Side-chain swaps in a minibinder against HndA

The target is the NADP-reducing hydrogenase subunit HndA from Bacteroidota, or possibly one domain of it: MSEDNLKTPIYICMGSSCFSKGSKNLVVIINNLIEQYQLQSLVDFRGKRCFDKCAEGPNLQIGDTIYNHVTPENVGPIILNYFNIHENSNSD

The starting design is a 90-residue minibinder: GSLLSKIKKFKFEFDDPNNGEVLIEAILKGDILYVKITSKDAILILIYKKGHEKPIKIYTSDPSKDLPELLKENRYAVEVAEYIAKNYLN

The site combines a target strand carrying F45, R46 and G47 with a helical surface that includes F19, K24, V27, V28 and N32. The binder's first strand pairs with the target strand, and its helix lies across the helical surface. All structures and binding outcomes here are computer predictions, not measurements.

Each step makes several swaps in the reference, the best design so far, and they carry forward only if the variant improves on it. Swaps always belong to the binder, and target residues are marked as such.

The first step makes E13Q and E79Q. Strand residue E13 forms a salt bridge with target R46, and helix residue E79 forms one with target K24. The pair is expected to reduce affinity. Both glutamines keep their partners through hydrogen bonds, so the likely cost is lost charge pairing at one or both positions.

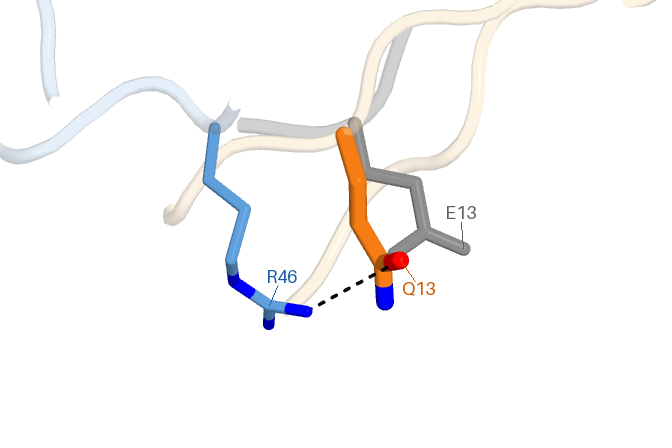
E13Q beside target R46, with the old side chain in gray, the new one in orange and the target in blue. Here and below, any dashes link polar atoms that lie close in one sampled model; a bond that most other predictions lack is treated as absent in the text.

Next come F10M on the strand and Y83N on the helix. F10 rests on target V28 and N31, and Y83 on target K24 and N25. These swaps are expected to enhance affinity, and the variant becomes the reference. M10 keeps target N31 and N83 keeps target N25, while binder I84 gains contact with target V28 and binder Y88 loses a hydrogen bond to target N32. Smaller side chains may let the helix settle differently.

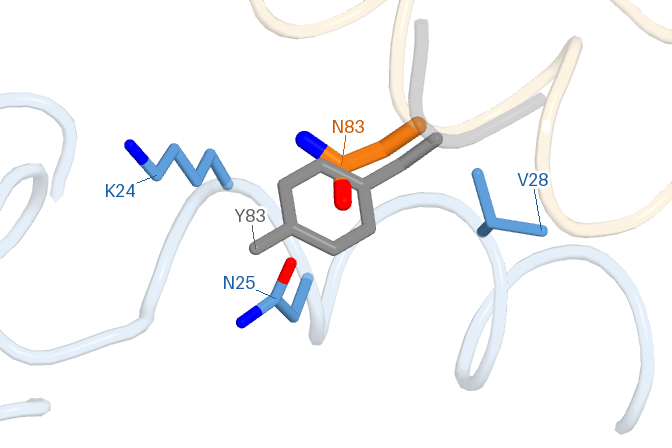
Y83N with target K24, N25 and V28.

E73D and N87D both alter the helix. E73 has no lasting partner, whereas N87 touches target V28 and hydrogen-bonds to target N32. A large reduction in affinity is expected, and the binder can no longer be placed reliably. A charge beside the target's nonpolar V28 may be costly, though E73D could contribute.

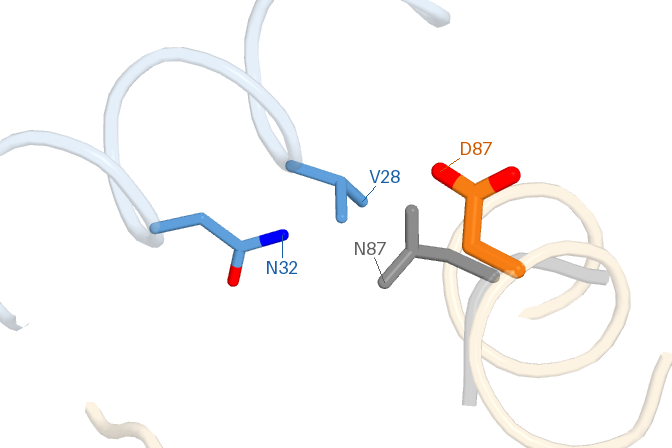
N87D overlaid on the reference pose, near target V28 and N32.

F12I, E13F, F14L and E21H rework the strands. F12 sits among target I12, M14, V27, F45, R46 and G47, F14 lies against target M14 and G47, and both glutamates pair with target R46. The set is expected to reduce affinity sharply. No dependable pose emerges, plausibly because aromatic packing and salt bridges go at once.

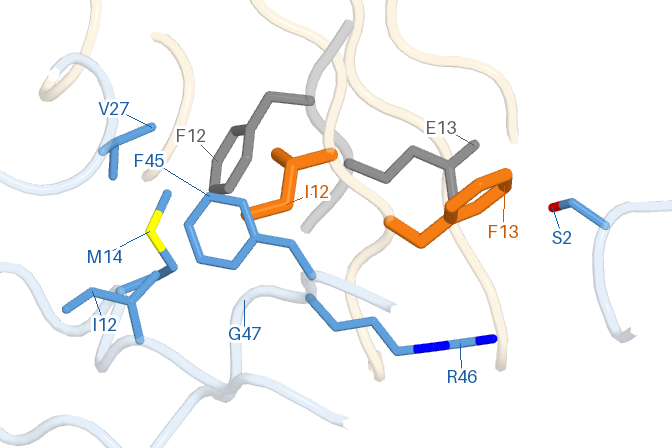
F12I and E13F among target I12, M14, V27, F45, R46 and G47.

Back on the helix, V80Q replaces a valine touching target F19 and V27, and N83A an asparagine touching target N25. Expected affinity hardly moves, so neither is kept. Q80 meets target V27 and hydrogen-bonds to the backbone of target K24, a residue A83 also touches. These gains may be offset as I84 leaves target V28 and N87 loses its bond to target N32.

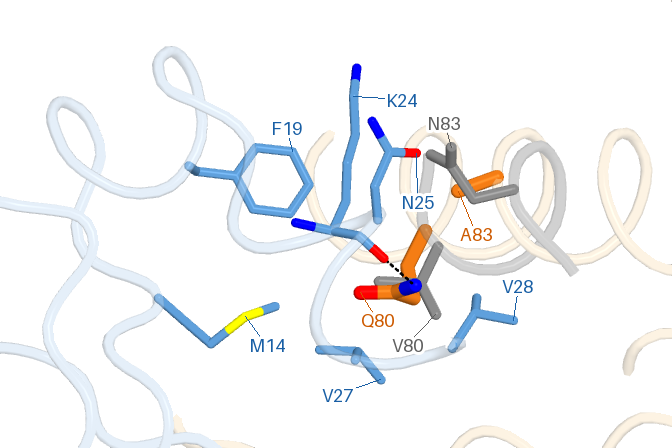
V80Q and N83A with target F19, K24, N25, V27 and V28.

The following step combines M10E, at the contact with target N31, and F14M, at the contact with target M14 and G47. It is expected to reduce affinity greatly, and leaves the binding pose uncertain. Losing the flat ring, adding a charge near nonpolar surface, or both could be responsible.

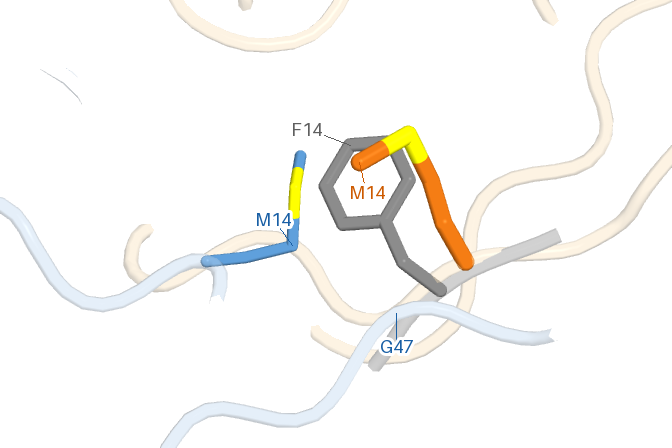
F14M overlaid on the reference pose, beside target M14 and G47.

M10I, E13D, Y76R and E79K span strand and helix. M10 touches target N31, E13 pairs with target R46, Y76 covers target S16 and F19, and E79 pairs with target K24. Here the expectation is much lower affinity, with no trustworthy pose. Repulsion between the new K79 and target K24 is one reasonable suspect among the four changes.

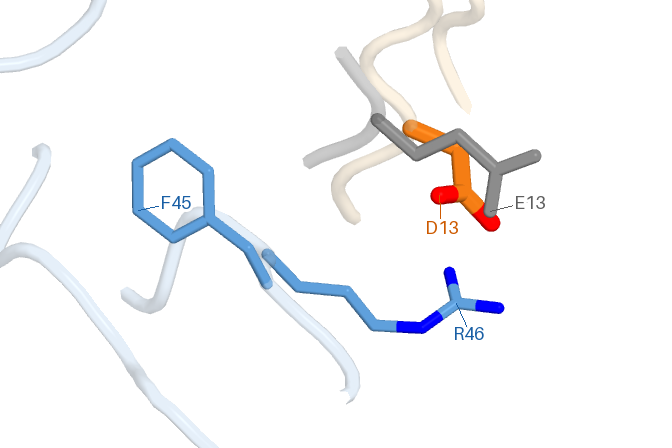
E13D overlaid on the reference pose, near target F45 and R46.

Another step joins F12L and F14R, at the rings that share target M14, with E21Q and I84F, whose old side chains meet target R46 and V28 respectively. Together they are expected to reduce affinity severely. The pose is unresolved, but leucine may underfill the space around F12, and arginine seems poorly suited to a methionine neighbor.

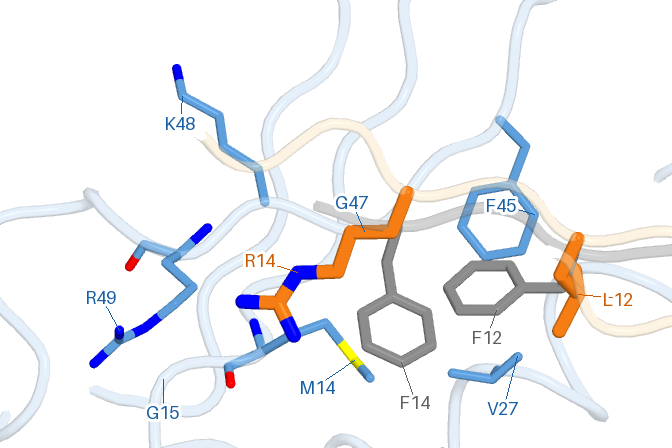
F12L and F14R overlaid on the reference pose, with target M14, V27, F45, G47 and R49.

E13Y and Y88F replace a salt-bridge partner of target R46 and a helix tyrosine that grazes target N31 and N32. Predicted affinity is about the same, and the reference stands. Y13 lies against target R46 and keeps the backbone hydrogen bond to target G47. Binder D15 also bonds to that glycine, and M10 reaches target V27 and V28, perhaps making up for the missing bridge.

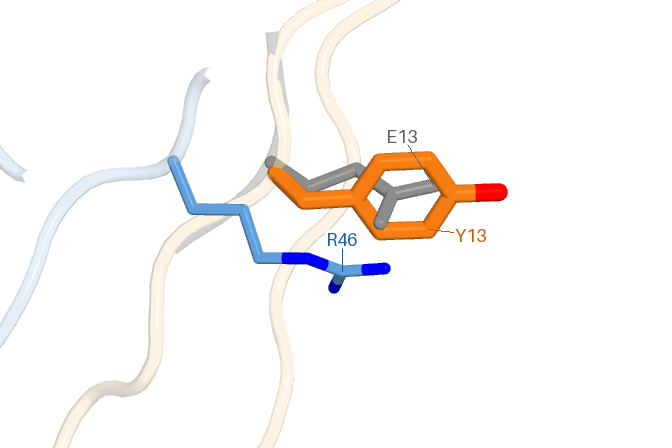
E13Y next to target R46.

S2N, E21P, Y76I and V80L come next. Loop residue S2 has no steady partner, E21 pairs with target R46, Y76 touches target S16 and F19, and V80 touches target F19 and V27. No real change in affinity is expected, and the swaps are dropped. P21 loses the bridge and N83 leaves target N25, but I76 holds target F19, L80 meets target K24 and V27, and D15 bonds to target G47. The E21 bridge appears dispensable in this setting.

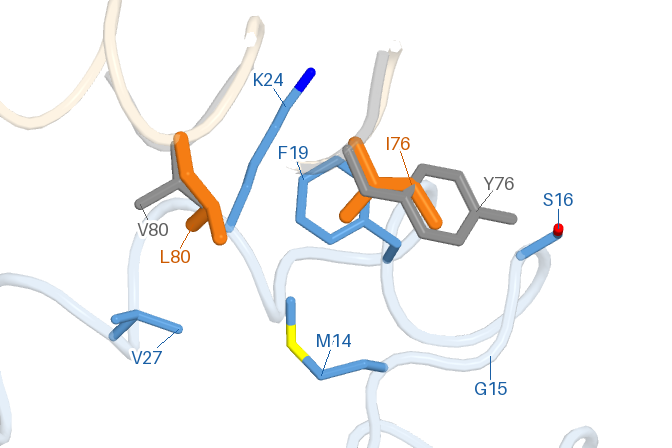
V80L and Y76I with target S16, F19, K24 and V27.

Y76I is then paired with N83V, changing the contacts with target S16 and F19 and with target N25. This leaves expected affinity essentially level, so the reference stays. I76 retains target F19, and V83 reaches target K24 and V28. That may simply trade contacts, since I84 loses target V28 and N87 its bond to target N32.

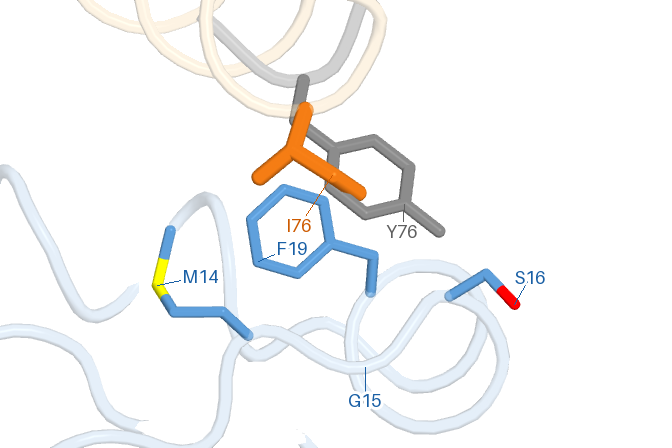
Y76I beside target M14, G15, S16 and F19.

F14G, E21M, Y76N and N87M alter residues whose partners include, in order, target M14, R46, F19 and N32. The combination is expected to reduce affinity steeply, and no reliable arrangement is found. Glycine offers no side chain for packing and methionine lacks asparagine's hydrogen-bonding amide, so several supports probably go together.

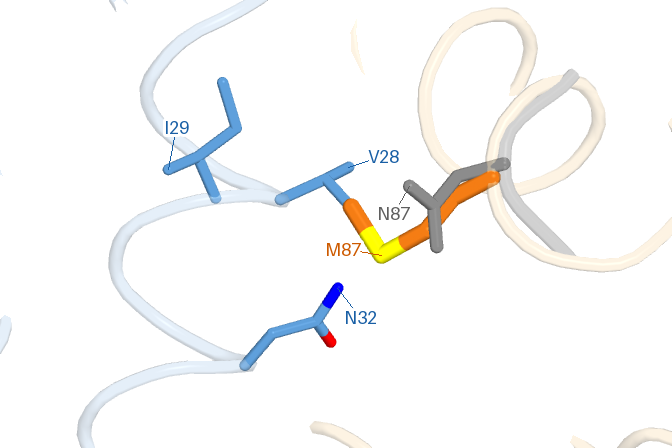
N87M overlaid on the reference pose, near target V28, I29 and N32.

K9L, F12Y, E13Y and F14L all lie on the first strand. K9 brushes target N31, F12 and F14 share target M14, and E13 pairs with target R46. Far weaker binding is predicted, without a settled pose. Since E13Y is tolerated in an earlier step, suspicion falls more on the added hydroxyl at position 12 or the missing ring at 14.

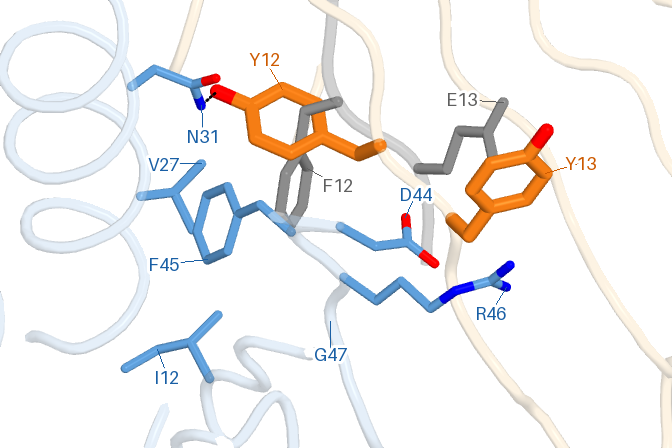
F12Y and E13Y with target I12, V27, F45, R46 and G47.

The next swaps are D15E, P17E, E53S and Y76Q. Strand residue D15 lightly touches target G47 and R49, loop residue P17 rests on target R49, loop residue E53 has no stable contact, and Y76 covers target S16 and F19. The set is expected to enhance affinity, and all four enter the reference.

E15 now makes a backbone hydrogen bond with target G47, lies along target R49 and bonds to its backbone. Q76 stays on target F19 while bonding to the backbone of target M14. E17 only skims the target, S53 stays clear, and M10 gains target V28. The new hydrogen bonds are a plausible source of the gain, though no swap is tested alone.

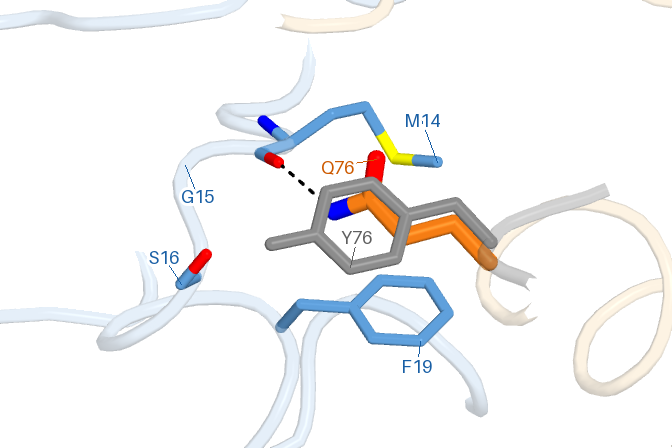
Y76Q beside target M14, G15, S16 and F19.

L67I changes a helix residue without steady target contact, while N87D again changes the partner of target V28 and N32. Affinity is expected to fall a long way, and the pose becomes uncertain. Two variants with different companion swaps now share this result, which points to aspartate at 87 as the likely cause.

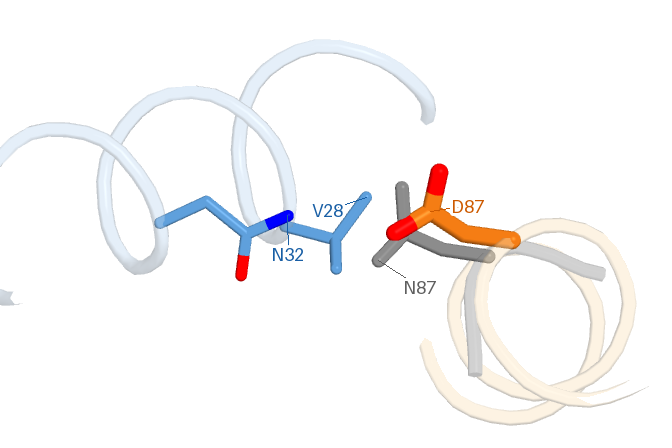
N87D superimposed on the reference pose, with target V28 and N32.

K11R and V80Q replace a strand lysine that grazes target N31 and the valine on target F19 and V27. They are expected to reduce affinity substantially. R11 stays marginal, Q80 again bonds to the backbone of target K24, and M10 and I84 both lose target V28. That lost packing may matter, but V80Q is neutral alongside N83A in the earlier reference, so any cost seems to depend on context.

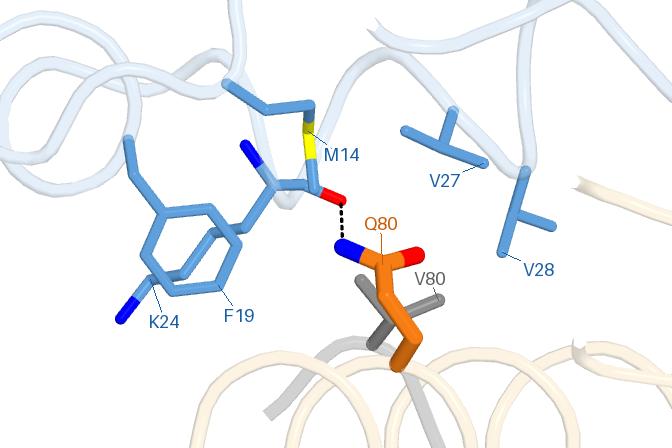
V80Q among target M14, F19, K24, V27 and V28.

K9P, K29R, Q76I and N83V follow. K9 skims target N31 and E35, K29 on the second strand has no regular partner, Q76 bonds to target M14, and N83 now only brushes target K24, N25 and V28. Reduced affinity is expected. I76 keeps target F19 without the hydrogen bond, and V83 meets target K24 and V28, while V80 loses target V27 and E15 its bond to target R49. The lost bonds, or proline distorting the strand, could explain the decline.

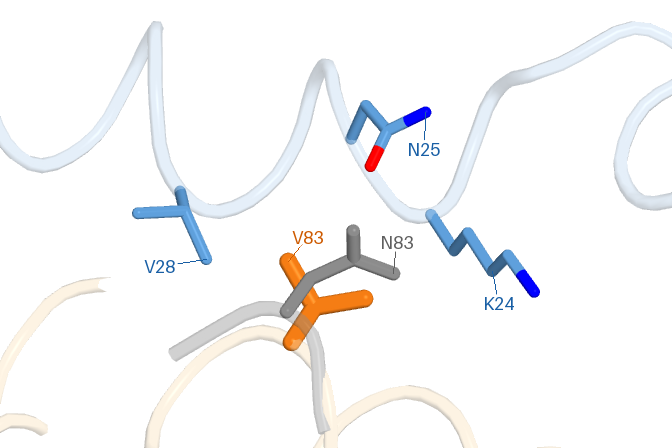
N83V with target K24, N25 and V28.

E79K and V80Q change helix neighbors that both touch target F19, with E79 also bridging to target K24. The variant is expected to reduce affinity markedly. K79 keeps the packing but not the bridge, and Q80 bonds to the backbone of target K24. M10 loses target V28, and E15 its bond to target R49. Charge reversal probably hurts, though its share cannot be separated from that of V80Q.

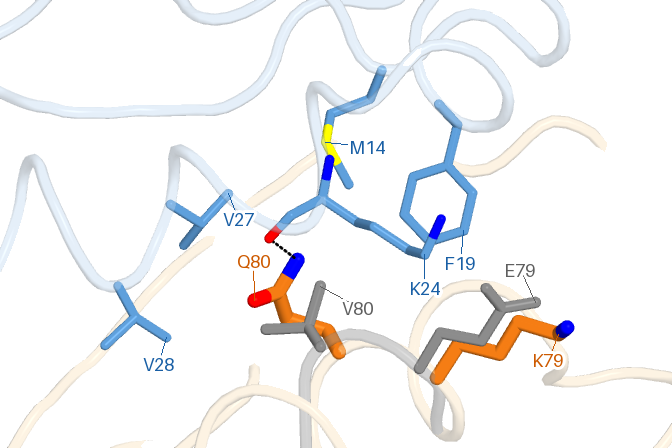
V80Q and E79K with target F19, K24, V27 and V28.

E13N, E17Y, R75M and N83D replace the salt-bridge partner of target R46 and three residues with glancing contacts, near target R49, F19 and N25 respectively. These swaps are expected to reduce affinity. Y17 settles on target R49 and D83 bonds to target N25, but N13 lacks the bridge, M75 has no steady contact, and E15 loses its bond to target R49. Unlike tyrosine, asparagine does not lie against target R46, which may be part of the cost.

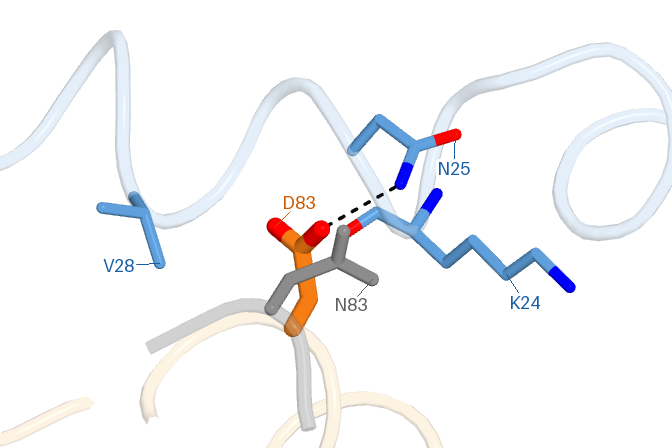
N83D near target K24, N25 and V28.

The best design carries F10M, D15E, P17E, E53S, Y76Q and Y83N, has a confidently modelled interface, and is predicted to bind far better than the start: GSLLSKIKKMKFEFEDENNGEVLIEAILKGDILYVKITSKDAILILIYKKGHSKPIKIYTSDPSKDLPELLKENRQAVEVAENIAKNYLN

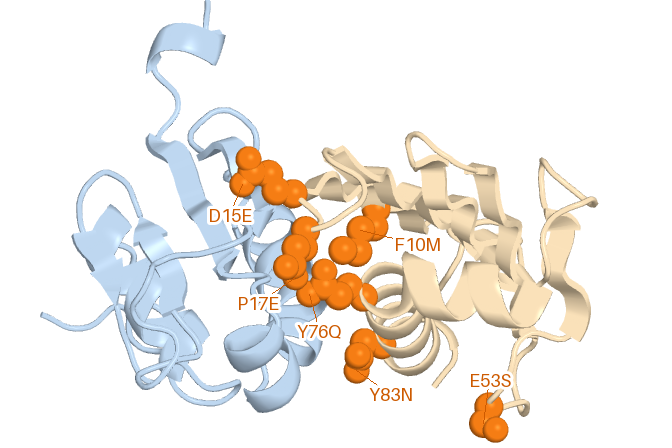
The final complex, with the target in pale blue, the binder in pale orange and side chains that differ from the start as orange spheres.

The predictions favor a binder strand that pairs with target G47 and sets phenylalanines at 12 and 14 against the nonpolar patch around target M14. Every variant replacing either ring fares far worse, although always with other swaps present. They also favor methionine at 10, a side chain at 13 that engages target R46 by charge or packing, and glutamate at 15 reaching target R49.

On the helix, the predictions favor glutamine at 76 for the backbone of target M14, glutamate at 79 opposite target K24, nonpolar residues at 80 and 84 over target V27 and V28, something smaller than tyrosine at 83, and asparagine at 87 for target N32. They argue against aspartate at 87 and, less cleanly, lysine at 79 and glutamine at 80.